Q: The target is aromatic-L-amino-acid decarboxylase from Clupeocephala.

Target sequence: MIIKSQHWQVPLGRRFRSLKMWFVFRMYGLNGLQAYIRKHVVLAKEFECLVRTDQRFEICADVVLGLVCFRLKGINKLNETLLKRINSTRKIHLVPCQLGEKFVLRFAICARTTESRHVHEAWCHISQLASELMQELPH

Starting binder sequence: EDYLEIFDRLVEAKDEEEKRKLFEEFVEQLTYELEHNSGMSEEEIEEVFEGMMEAVMDAYLNQ

Predicted complex (target, then binder):
Amino acid sequence: MIIKSQHWQVPLGRRFRSLKMWFVFRMYGLNGLQAYIRKHVVLAKEFECLVRTDQRFEICADVVLGLVCFRLKGINKLNETLLKRINSTRKIHLVPCQLGEKFVLRFAICARTTESRHVHEAWCHISQLASELMQELPH
Amino acid sequence: EDYLEIFDRLVEAKDEEEKRKLFEEFVEQLTYELEHNSGMSEEEIEEVFEGMMEAVMDAYLNQ
Repeated sequence: MIIKSQHWQVPLGRRFRSLKMWFVFRMYGLNGLQAYIRKHVVLAKEFECLVRTDQRFEICADVVLGLVCFRLKGINKLNETLLKRINSTRKIHLVPCQLGEKFVLRFAICARTTESRHVHEAWCHISQLASELMQELPH
Repeated sequence: EDYLEIFDRLVEAKDEEEKRKLFEEFVEQLTYELEHNSGMSEEEIEEVFEGMMEAVMDAYLNQ
């Protein structure tokens, strides 16, 4: 519980975030932020397209910034296993999230230096691991 | 209104009070989208905004 006597406390994160962002972006330029956002959206849409070409996978939500939420069609345990395999290679890192009852994998483009080739390399890696996992499943 | 459209209007606005209002709308709508479409916790959302600020500052300082 946050004490209210000398501090504006509710909701601290959202209010502070808005004011800090405004100050920073007025200093460094709104056009710069626009370019950053647009680049990541383009790259995320490219990743989304790659996922949509593979019928084993489904897209679980609209793209937001550089984020793509997707999963293998099947039970949640399948996706949990795929996530562990992907992350254990240390080549890429996906974040699990829950959307409704579905266990979902979140791909994130957050580096300024990410380019289209990195998106394709990530997808090739994910797709290959999914193939290996599905070949190993018992009857 | 999607958060990208709000941001485009923010960039084009000439009145400072309008810019500030659109910026707050942008933050609110983006936060909603991150929570509902990307399944992010409040902590993860804070990290997204901090990352954007750092990237813009870094790009400006290295131009």

A: All structures and effects discussed here are computed, not measured.

Q: What does S38Q do in the binder?

A: The calculation favors it. Serine 38, on the second helix, offers only a backbone hydrogen bond to target R106. Glutamine keeps that, adds hydrogen bonds to R106 and the backbone of target D62, and lies against target V64 and L67. Binder N37 also gains contact with D62 and V64. The longer side chain seems to reach partners that serine cannot. This mutant becomes the parent sequence.

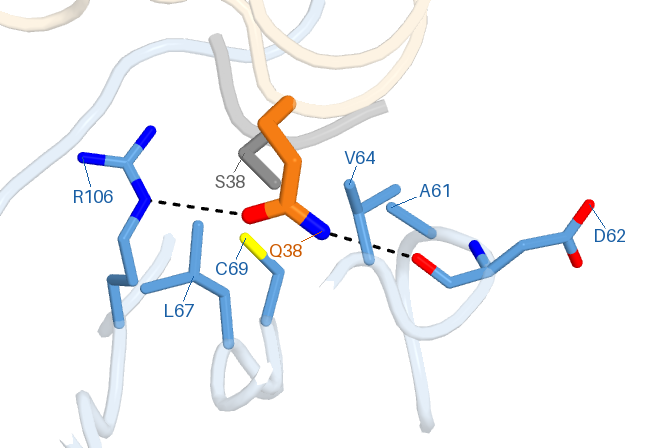
S38Q near target D62, V64, L67 and R106, with the old side chain gray, the new one orange and target residues blue. Here and below, any dashes link polar atoms that lie close in one sampled model; the text goes by what most predictions agree on, which may be fewer bonds.

Q: And V56A, on the third helix?

A: This is favored too, and is carried forward. Valine touches target Y28 and L33, whereas alanine touches F25 and L33. Binder A59 now meets target G32, though contacts with target I37 and V24 are lost elsewhere. A smaller side chain may let the helix settle closer here.

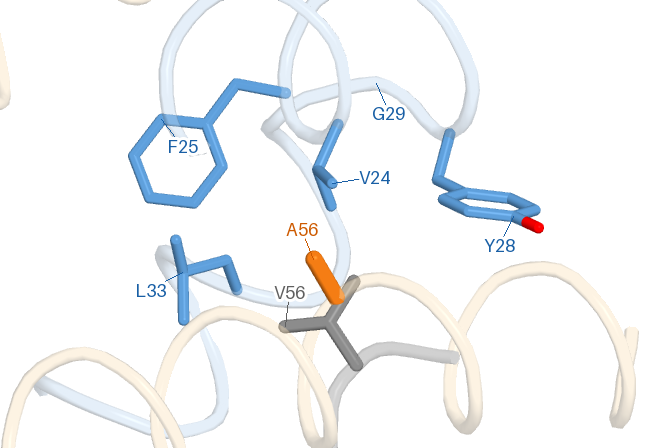
V56A with target F25, Y28 and L33.

Q: How does F23T fare?

A: The calculation is indifferent, so the parent sequence stays. Phenylalanine, on the second helix, covers target S18, M21, W22 and F25, and threonine retains all but S18. Binder V27 picks up S18 while L10 and F26 reach F25, which may make up for the missing ring.

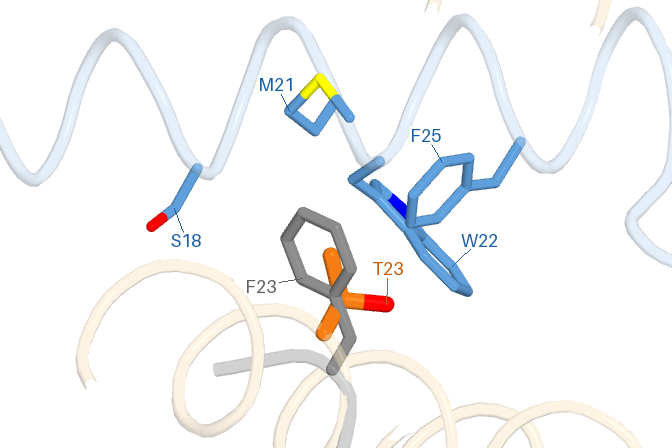
F23T with target S18, M21, W22 and F25.

Q: What about E16D?

A: It makes no real difference and is not kept. Both acids form a salt bridge from the second helix to target R26, so either length appears to serve.

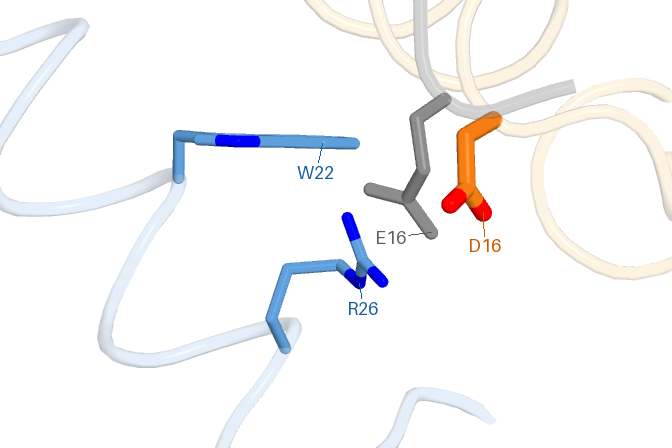
E16D beside target W22 and R26.

Q: And K19R, a turn further along?

A: Also neutral, and also left out. Lysine rests against target W22 and R26, despite sharing the latter's positive charge. Arginine only grazes target W22 and L30, suggesting that the lysine's contacts contribute little.

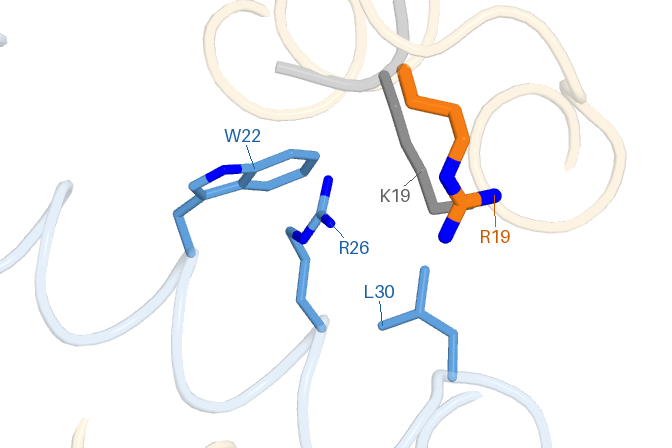
K19R near target W22, R26 and L30.

Q: What happens with F49I?

A: It is disfavored by the calculation and dropped. Both side chains reach target R17 and M21 from the third helix, so the immediate partners do not explain it. Elsewhere, amid some gains, binder Y3 and M40 lose nonpolar contact with target L65 and L67. The branched isoleucine may shift how the binder sits.

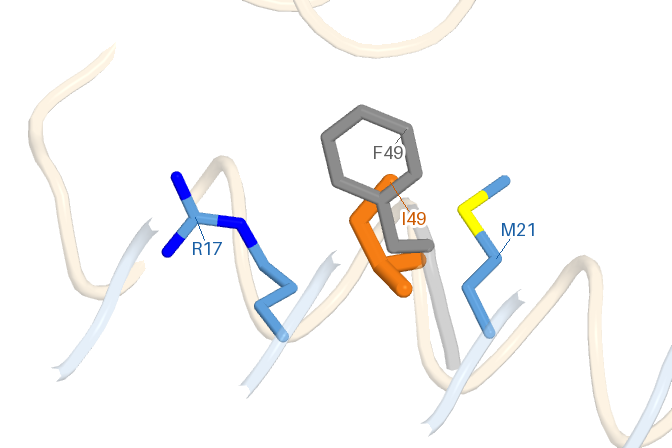
F49I with target R17 and M21.

Q: Does E1V matter?

A: Not to the calculation, and the parent sequence stands. Neither residue makes lasting contact with the target from this end of the binder.

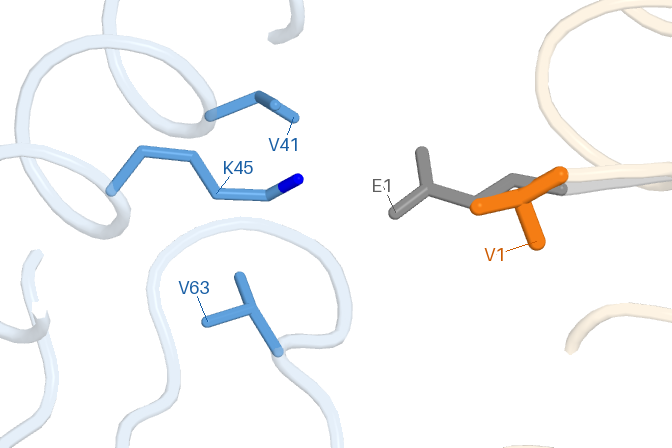
E1V with target V41, K45 and V63.

Q: What comes of E35R + M52L + M57R + D58E?

A: The combination is favored and becomes the parent sequence. On the third helix, position 52 moves from target M21 and L33 to F25 and I37, a nonpolar setting suited to leucine. Arginine 57 keeps methionine's contact with target Y28, and E58 brushes target R112, where aspartate had no steady partner. Binder F7 and M53 also gain F25. On the second helix, E35R trades a salt bridge with target R14 for a nearby like charge, which looks like a cost. Tighter packing around F25 may outweigh it, but no single change can be credited.

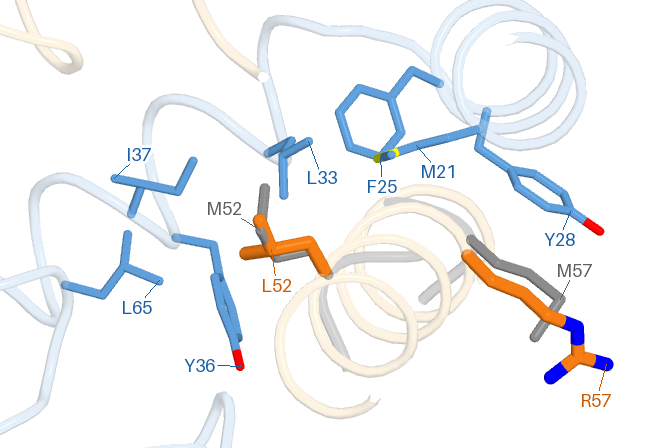
M52L + M57R with target M21, F25, Y28, L33 and I37.

Q: What does L52A do on its own?

A: The calculation strongly disfavors it, so leucine stays. Alanine loses target I37 and only skims F25 and L33. Binder F7 also loses F25, and A56 shifts from L33 to F25. The likely cause is a gap in the hydrophobic center of the interface.

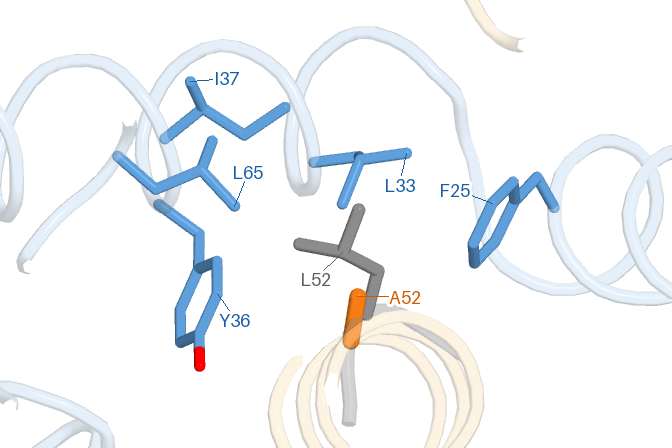
L52A among target F25, L33 and I37.

Q: And F49E?

A: It comes out level with the parent sequence and is not adopted. Glutamate keeps phenylalanine's contact with target M21 and adds salt bridges to target R14 and R17, while binder F7 and M53 lose target F25. The charge pairs may offset the lost packing, something isoleucine could not offer in the earlier parent sequence.

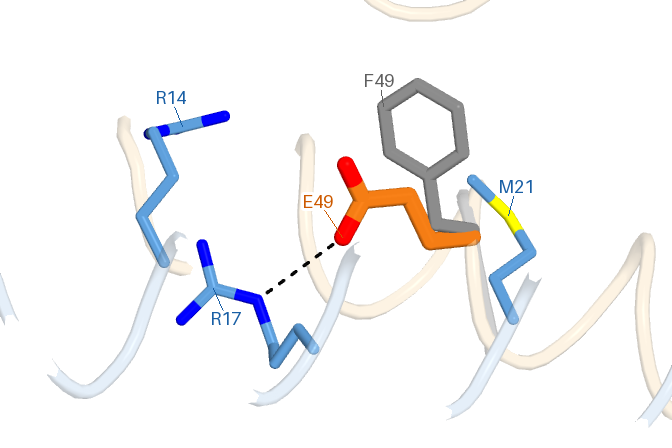
F49E with target R14, R17 and M21.

Q: How about D8A, on the first helix?

A: The calculation has no preference, so aspartate remains. It hydrogen-bonds to target Q34 and forms a salt bridge with R38, both of which alanine hardly reaches. These links appear dispensable, perhaps because water competes for such polar groups.

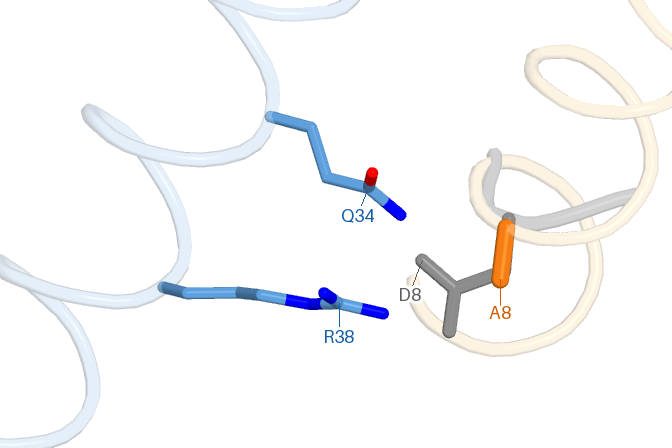
D8A beside target Q34 and R38.

Q: What is the effect of L4E + E46R + L52M + N62W?

A: This mutant is strongly disfavored and set aside. Binder position 4 keeps target V41 but loses R38. E46R gives up the salt bridge to target R17 and finds no other partner. Methionine 52 touches target L33, Y36 and I37 but not F25, and tryptophan 62 meets target R112 as asparagine did. Binder F7 loses F25 as well. Disturbed central packing and added positive charge are plausible causes, but their shares cannot be separated.

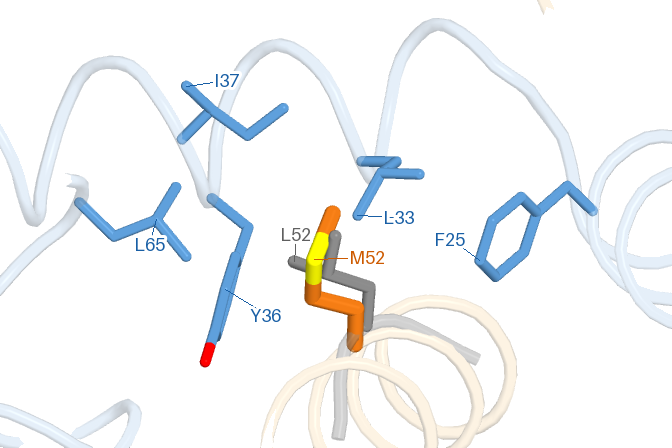
L52M with target F25, L33, Y36 and I37.

Q: And E42A?

A: The outcome is essentially unchanged, as is the parent sequence. Glutamate, early in the third helix, pairs with target R14, while alanine has no steady contact. That salt bridge seems to count for little.

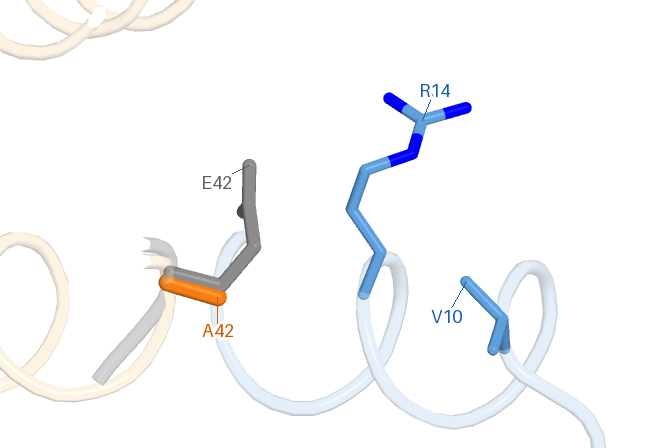
E42A near target V10 and R14.

Q: How does D8R + L10M + E46Q + A55V turn out?

A: The calculation disfavors the set, and it is not kept. Arginine 8 loses the polar links to target Q34 and R38, and glutamine 46 replaces the salt bridge to target R17 with a hydrogen bond. Methionine 10 keeps target L30, and valine 55 adds target L33 to Y36. Binder F7 loses target F25 and L30. Since D8A is neutral, losing the aspartate alone is an unlikely explanation. The added positive charge or a displaced F7 could contribute.

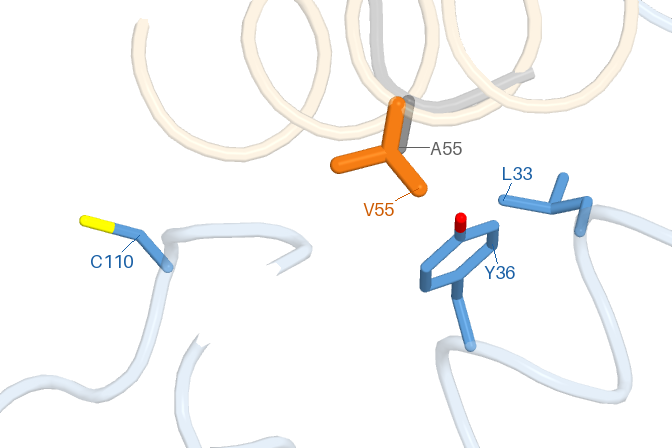
A55V with target L33, Y36 and C110.

Q: What about R57Y?

A: It is neither favored nor disfavored, so arginine stays. Tyrosine lies against target Y28 just as arginine does, and as methionine did earlier. This contact seems to accept quite different large side chains.

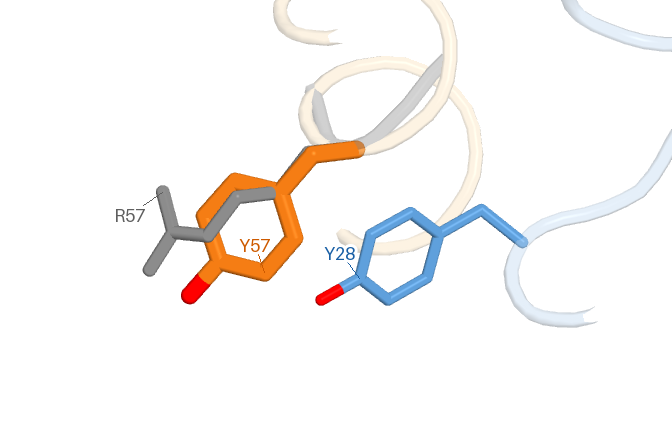
R57Y beside target Y28.

Q: And L30Y + E42N + A55I + E58D?

A: These changes are strongly disfavored together and are discarded. Tyrosine 30 adds target V64 to L65, isoleucine 55 adds target C110 to Y36, and aspartate 58 makes fuller contact with target R112. Asparagine 42 loses target R14, a loss tolerated in E42A. Meanwhile binder F7 comes away from target F25 and L30. Extra bulk at 30 or 55 may wedge the surfaces apart, though neither change is tested alone.

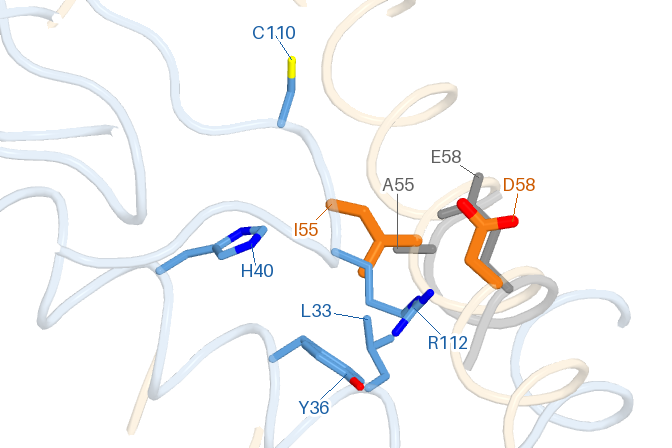
A55I + E58D with target Y36, C110 and R112.

Q: What does F7T do?

A: It is disfavored by the calculation, and phenylalanine is retained. From the first helix, the ring spans target F25, L30, L33, Q34 and I37, while threonine reaches only Q34. Binder L52, A56 and A59 also lose contacts with the target. A small polar residue probably cannot fill this mostly hydrophobic hollow.

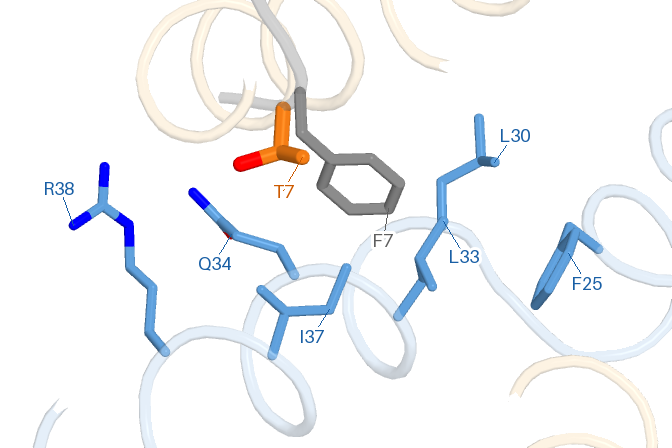
F7T among target F25, L30, L33, Q34 and I37.

Q: Which design ranks best overall?

A: The one carrying E35R + S38Q + M52L + V56A + M57R + D58E. The calculation strongly favors it over the start, and its interface is predicted with confidence.

Final binder sequence: EDYLEIFDRLVEAKDEEEKRKLFEEFVEQLTYELRHNQGMSEEEIEEVFEGLMEAAREAYLNQ

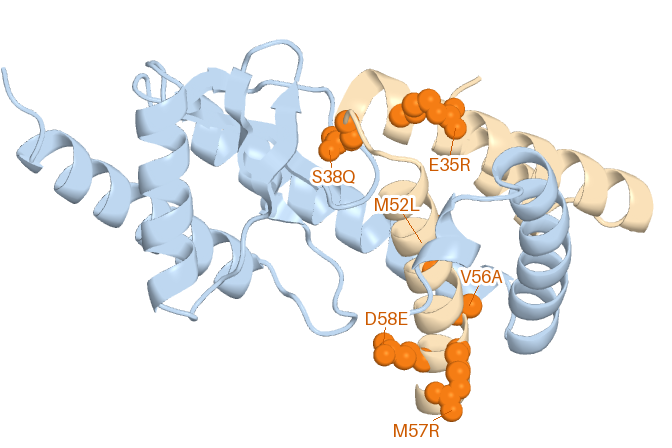
The final complex, with the target pale blue, the binder pale orange and side chains that differ from the start as orange spheres.

Q: What does this target want from a binder?

A: The predictions favor a well-fitted hydrophobic center against target F25, L33 and I37, with a large ring at binder position 7, leucine at 52 and a small alanine at 56. They also favor glutamine at 38, long enough to hydrogen-bond with target D62 and R106. Position 49 does about equally well with phenylalanine or with a glutamate that pairs with the target's arginines. Positions 23 and 57 tolerate the replacements tried, and the salt bridges from 8 and 42 are individually dispensable.

The predictions argue against shrinking 7 or 52 and against isoleucine at 49. More tentatively, since the evidence comes from combined changes, they discourage extra bulk at 30 or 55 and removing the negative charge at 46, opposite target R17.